Nanobody mutations at the surface of Pam3 gp18

A protein surface that mixes exposed backbone, hydrophobic side chains and charges poses a chemical problem: a binder must cover the greasy parts while replacing the hydrogen bonds that polar groups lose as water leaves. The target here, a cyanophage baseplate Pam3 plug gp18 domain-containing protein, presented such a surface. Every structure and binding outcome below was predicted by computation, not measured.

Target sequence: MKRIPLRPVPAQTLSVVLSGQNCQIAVHQKSTGLYLDLELDNAPIVTTVLCHDRVRLVRAAYLGFVGDLAFVDTQGHADPQYQDLGSRFVLAYLEPLEL

Starting nanobody: EVQLVESGGGVVQPGGSLRLSCAASGFTISEYAMYWYRQAAGIERELIASIYTNGYTYYVDSVKGRFTISRDNSENTMYLQMNSLRAEDTGLYYCARVRNRDVIYPVSRSEIKYYWGQGTLVTVSS

Here is the predicted structure of the unmutated complex.
């Protein structure tokens, strides 16, 4: 798995290339939790997905995303919050063989 | 050296068909997501279709059901089969690949760079 560096801010949008896929990721904090959007070359794959610790965010191969994303609490089992993004809470890219 | 060469463009009547080819060299086409873009006069290039390393395909709504992206790994070539062509399909068609397979450190969208072909012209007119 690969770690995608994030900043500890309430909202951020970023571009990465994952296994040759041009990805746009938006991460934003709401009162109910941390949410993620994923676009693949301007095509939305998932929108406003609530992030839970160690829960795959895309999950379905039929959505066309190679691999998956998940947040990981490196210090326990809490769901991610913006304050500790990039340190305690890491965004991981899971390659197809890891699934 | 990475190269992409499009071919198969031409003049066709509305309702007609064309098959575009994108011959790749300097890399193995099945190891990368591959894209077709088109550019009409006075407009920025737009993504129209993608084929991913796992074989899944994506199409924008305006071409879905009419265009089919595919690849032949033995010939290292990607194709775009275009059926039921319309006047609005007129433009330059490019194939593309991202320059770097993995960019894990976040960047802005404009910082993602591509390899492009020279384009092949498709004209749909009566």
């Amino acid at each position: 798995m690969k770690r995608i560096p994030l900043r500890p801010v309430p909202a951020q949008t970023l571009s990465v290339v994952l296994s040759g896929q041009n990805c746009q990721i938006a991460v934003h904090q709401k009162s109910t939790g941390l949410y993620l959007d994923l676009e693949l070359d301007n095509a939305p794959i998932v929108t406003t997905v609530l992030c839970h610790d160690r829960v795959r965010l895309v999950r379905a191969a039929y959505l066309g995303f190679v691999g998956d994303l998940a947040f990981v609490d490196t210090q326990g089992h809490a769901d991610p919050q913006y304050q500790d993004l990039g340190s305690r809470f890491v965004l991981a890219y899971l390659e197809p063989l890891e699934l | 050296e990475v190269q992409l060469v499009e071919s198969g463009g031409g003049v066709v009547q509305p309702g007609g068909s064309l098959r575009l080819s994108c011959a790749a060299s300097g890399f193995t086409i099945s190891e990368y997501a591959m894209y077709w873009y088109r550019q009409a006069a006075g407009i920025e290039r737009e993504l129209i279709a993608s084929i991913y390393t796992n074989g899944y395909t994506y199409y924008v709504d305006s071409v879905k059901g009419r265009f089919t992206i595919s690849r032949d790994n033995s010939e290292n070539t990607m194709y775009l089969q275009m059926n039921s062509l319309r006047a609005e399909d007129t433009g330059l068609y490019y194939c593309a690949r991202v320059r770097n397979r993995d960019v894990i450190y976040p960047v802005s969208r404009s910082e993602i760079k591509y390899y492009w072909g020279q384009g092949t012209l498709v004209t749909v007119s009566s």

Numbering runs sequentially along each chain, not by an antibody scheme. All mutations were in the nanobody, each made on the current lead, the best design up to that point.

The first mutant combined I104W and V107R in CDR3, the third binding loop. I104 had rested against target K2, R3 and I4, while V107 touched target S15 and paired backbones with it. Computed binding went down sharply. No reliable complex was predicted, so the cause was uncertain, though either larger side chain might have crowded the interface.

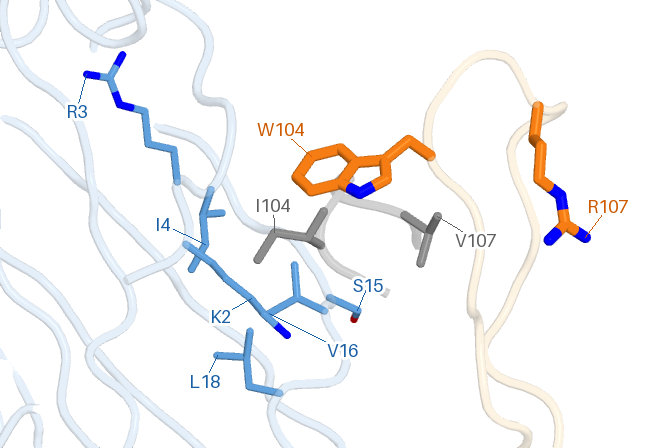
I104W and V107R overlaid on the lead's pose near target K2, R3, I4 and S15, with old side chains gray, new ones orange and target residues blue. Only one of the repeated predictions is pictured each time, with dashes for its possible hydrogen bonds; only those that persist from model to model count as bonds in the text.

Y35D came with D102I. In CDR1, Y35 had hydrogen-bonded to target G20 and D41; in CDR3, D102 formed a salt bridge with target K2 and a hydrogen bond to the S19 backbone. The mutant ranked far lower and could not be placed confidently. Aspartate may have repelled target D41, and isoleucine could not supply D102's polar bonds.

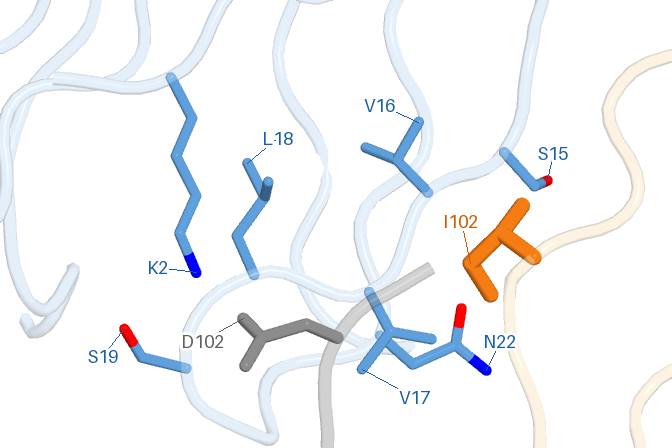
D102I overlaid on the lead's pose near target K2 and S19.

V107N alone changed the valine paired with target S15. It was a much poorer predicted binder, with no dependable geometry. Asparagine has the same backbone groups, so the loss probably reflected valine's nonpolar packing or its preference for an extended chain.

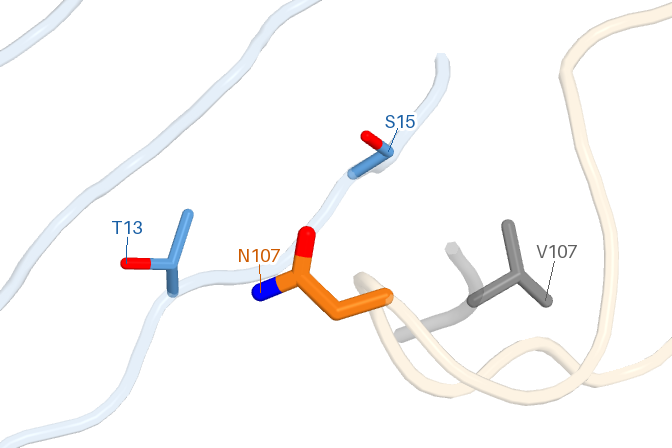
V107N overlaid on the lead's pose beside target T13 and S15.

Y56H and D102G replaced a CDR2 tyrosine lying against target A61, Y62 and G64, and the aspartate bridging to target K2. Computed binding fell steeply, leaving the new contacts uncertain. A smaller ring might have covered less surface, while glycine might have loosened CDR3.

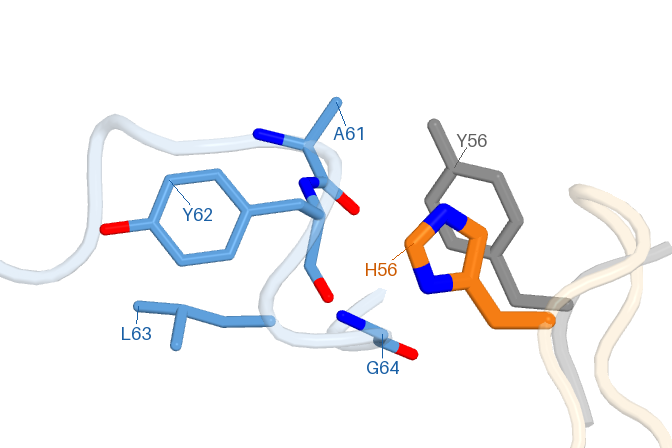
Y56H beside target A61, Y62, L63 and G64.

Y35F, V103I and R109K were tried together. Y35 had bonded to target G20 and D41, V103 paired with target V17, and R109 touched target S15 and Q24 and formed a salt bridge with E39. This mutant ranked higher and became the current lead. F35 lost the hydrogen bonds but still leaned on target D41, and I103 kept valine's contacts. K109 exchanged target Q24 and E39 for a hydrogen bond to N42, while binder N54 gained one to the target's L63 backbone. Isoleucine may have packed more fully, but no mutation could be credited separately.

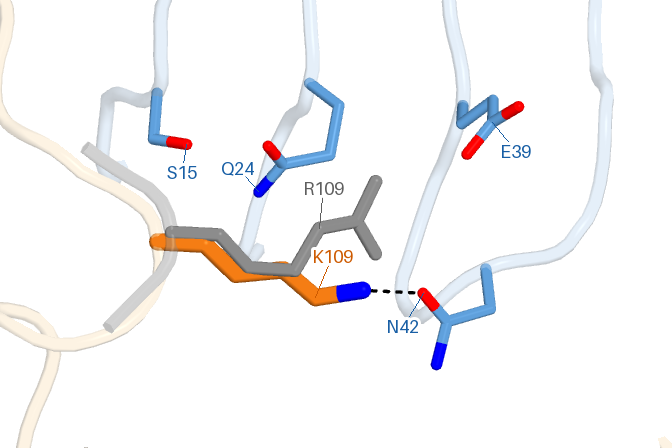
R109K among target S15, Q24, E39 and N42.

Next, F35N replaced the ring against target D41, and K109R the lysine bonded to target S15 and N42. Computed binding went up, making this the current lead, with I103 retained. R109 regained the salt bridge to target E39 and hydrogen-bonded to Q24, whereas N35 only grazed target D41. Binder Y52 and N54 lost hydrogen bonds to target D41 and L63, respectively. The restored charge pair may have outweighed those losses, although a smaller residue at 35 could also have helped.

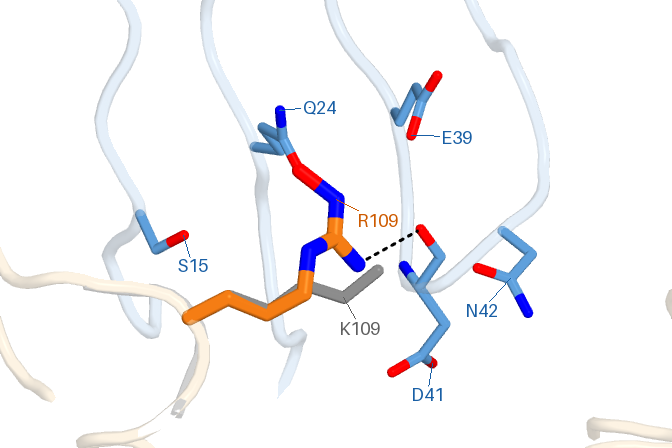
K109R near target Q24, E39 and N42.

R101L altered a CDR3 arginine that lay against target S19 and shared backbone hydrogen bonds with S19 and G20. The result was a far poorer predicted binder with no trustworthy placement. Those contacts did not readily explain it, since leucine could make the same backbone bonds.

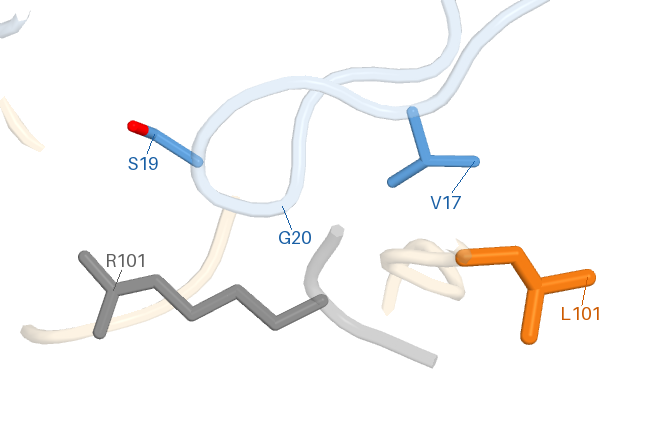
R101L overlaid on the lead's pose near target S19 and G20.

Another mutant carried E31N, R101S and V107N. E31 had only brushed target S19, while R101 and V107 held the target's backbone at S19, G20 and S15. It ranked far lower, and its arrangement was unresolved. V107N, already damaging alone in the starting design, may have been enough.

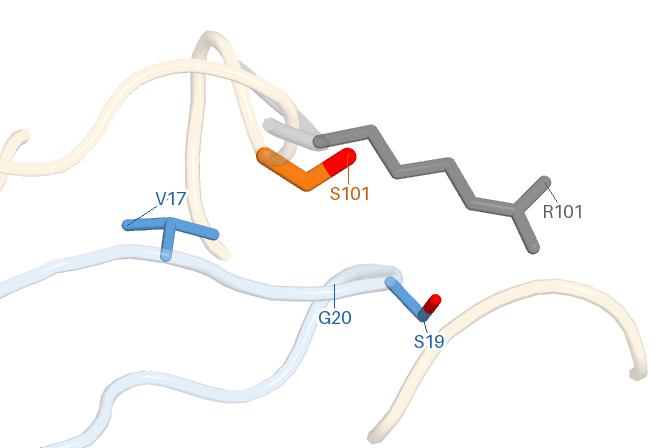
R101S overlaid on the lead's pose near target V17, S19 and G20.

Y58R and I103G changed a CDR2 ring resting on target A43 and the isoleucine paired with target V17. Computed binding dropped heavily, and no convincing complex emerged. Glycine plausibly cost both packing and strand rigidity, while arginine would have brought charge to a nonpolar contact.

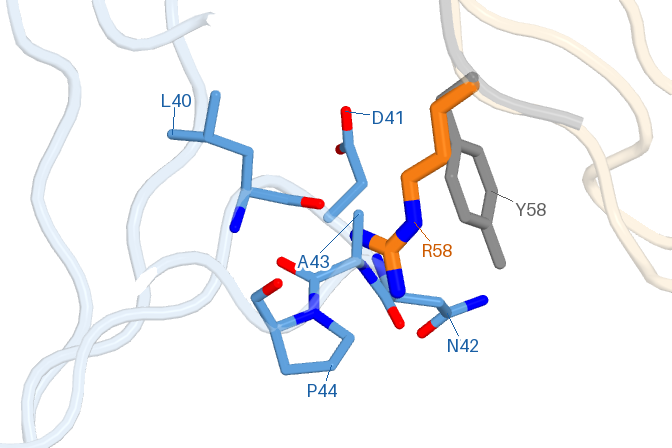
Y58R overlaid on the lead's pose near target A43 and P44.

Y56E, N100I and R101Q followed. Y56 had covered target L63 and G64, N100 scarcely reached target V17, and R101 bonded to target S19 and G20. This was a much poorer predicted binder, without interpretable contacts. Losing either the aromatic ring or the arginine could have been responsible.

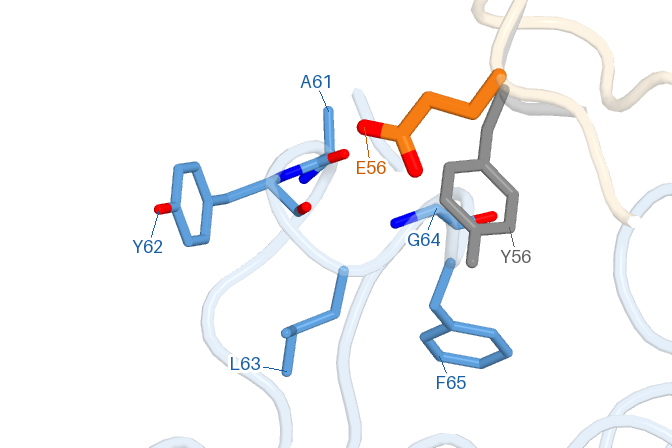
Y56E overlaid on the lead's pose near target L63 and G64.

N54K, V107T and R109D altered residues touching target V66, S15, and Q24 and E39, respectively. The mutant ranked far below the current lead and lacked a credible fit. Aspartate probably repelled target E39, and threonine, though shaped like valine, added polarity at 107.

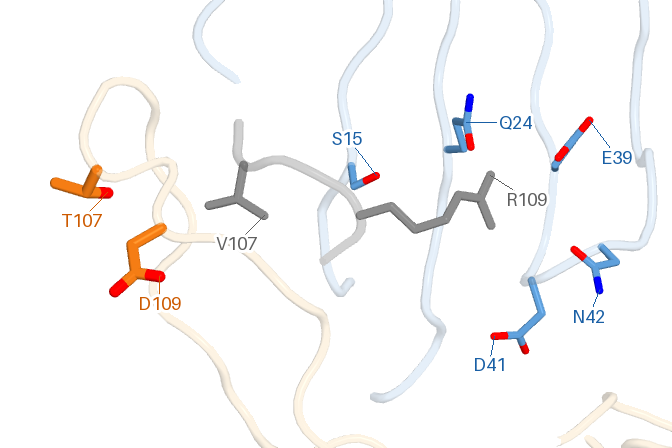
R109D and V107T overlaid on the lead's pose near target S15, Q24 and E39.

N54V was paired with V98Y. N54 had sat against target V66, and V98, in CDR3, against target G20. Computed binding went far down. The model gave no firm contacts, but tyrosine may have been too bulky so close to the target's backbone.

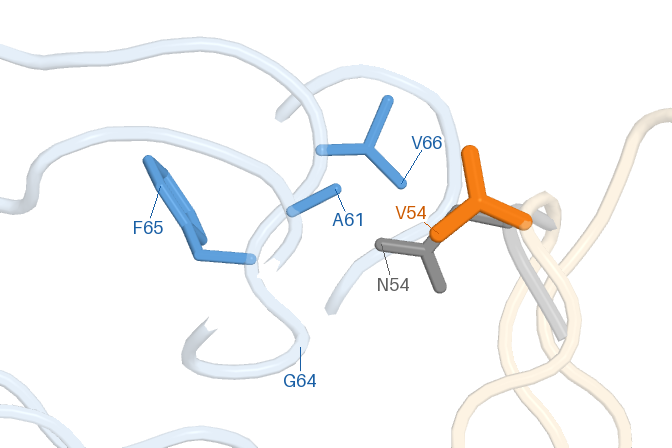
N54V overlaid on the lead's pose near target G64 and V66.

D102A and I103N changed neighbours, the first bonded to target K2 and S19, the second to target V17. A far poorer predicted binder resulted, its position uncertain. Alanine removed a polar group and asparagine replaced a hydrophobic one, so either could have unsettled the loop.

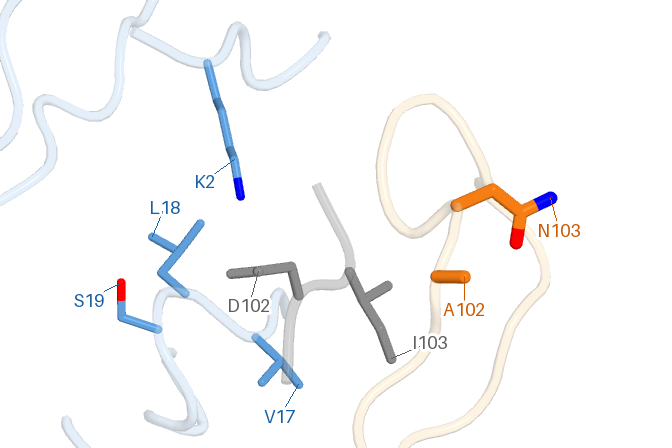
D102A and I103N overlaid on the lead's pose near target K2, V17 and S19.

I104E alone replaced the isoleucine resting on target K2. It ranked much lower. Glutamate found no lasting partner, binder D102 ended up near the like-charged target E95, and binder Y56 and V107 lost their packing on target L63 and S15. Despite the nearby lysine, this region seemed to tolerate extra negative charge poorly.

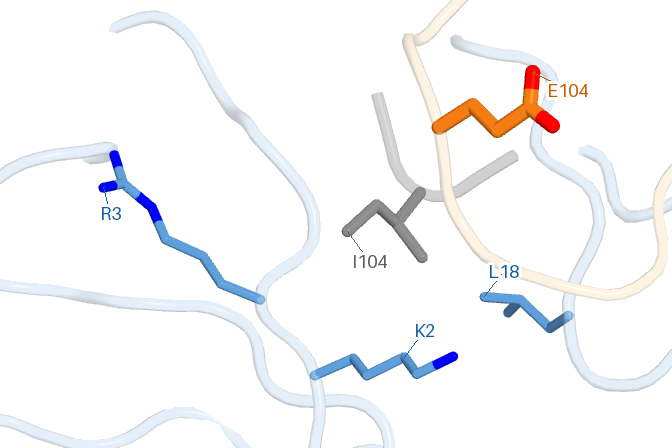
I104E near target K2, R3 and L18.

N54D, N100R and I112L came together. N54 had contacted target V66, N100 skimmed target V17, and I112, in CDR3, lay against target V17 and N22. Computed binding fell greatly. With no reliable structure, the added charges could not be separated from leucine's different branching.

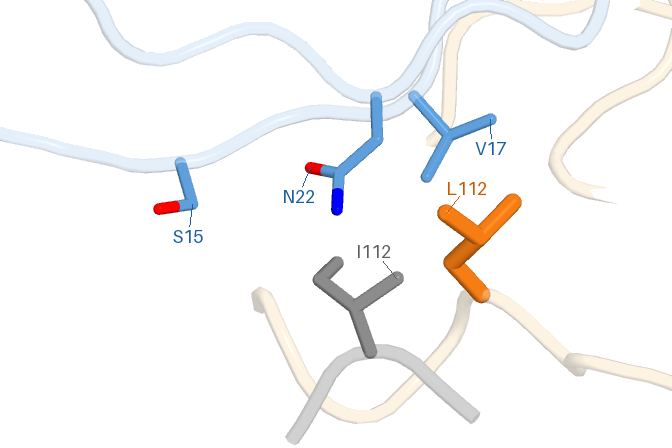
I112L overlaid on the lead's pose near target S15, V17 and N22.

I104Y put tyrosine in place of the isoleucine against target K2. It was a better predicted binder and became the current lead. Y104 lay against target K2 and L18 and hydrogen-bonded to E95. Binder Y32 and Y114 gained packing on target G20 and N22, respectively, while D102 lost its salt bridge to target K2. A neutral ring tipped with a hydrogen-bond donor apparently suited this spot where glutamate did not; tryptophan was never tested alone.

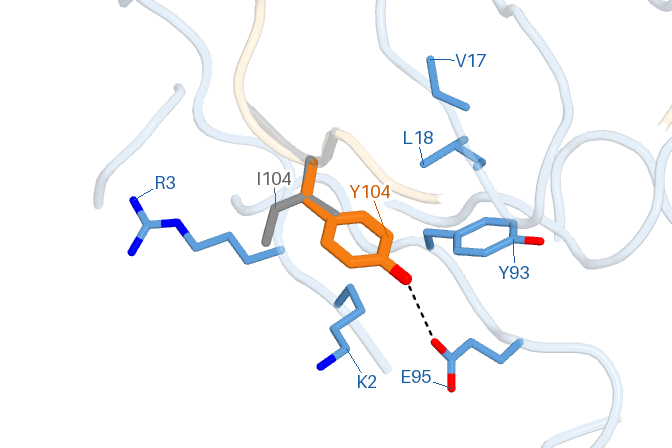
I104Y among target K2, L18, Y93 and E95.

That mutant was the best overall, carrying Y35N, V103I and I104Y. It ranked far higher than the start and had a confidently predicted interface.

Final nanobody: EVQLVESGGGVVQPGGSLRLSCAASGFTISEYAMNWYRQAAGIERELIASIYTNGYTYYVDSVKGRFTISRDNSENTMYLQMNSLRAEDTGLYYCARVRNRDIYYPVSRSEIKYYWGQGTLVTVSS

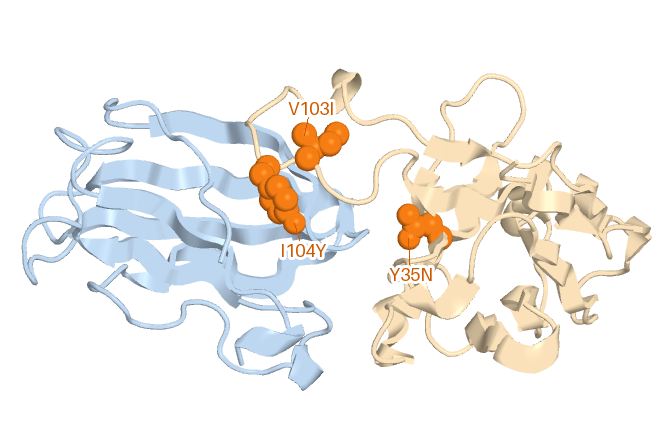
The final complex, with the target pale blue, the binder pale orange and side chains differing from the start as orange spheres.

The predictions favored a CDR3 whose backbone paired with target S15, V17, S19 and G20. Single mutations gave the clearest evidence, supporting arginine over leucine at binder position 101, valine over asparagine at 107, and tyrosine at 104, reaching target L18 and E95. Combined mutations more tentatively supported a branched hydrophobic residue at binder position 103, aspartate at 102, and arginine at 109 facing target E39. Around this core, the favored binder kept aromatic Y56 and Y58, compact V98 and hydrophobic I112, with N35 hydrogen-bonding to target D41 in the final model. The predictions argued against an acid at binder position 104 and, less certainly, against acids at 35 and 109, glycine at 102 or 103, and extra bulk at 98 or 107.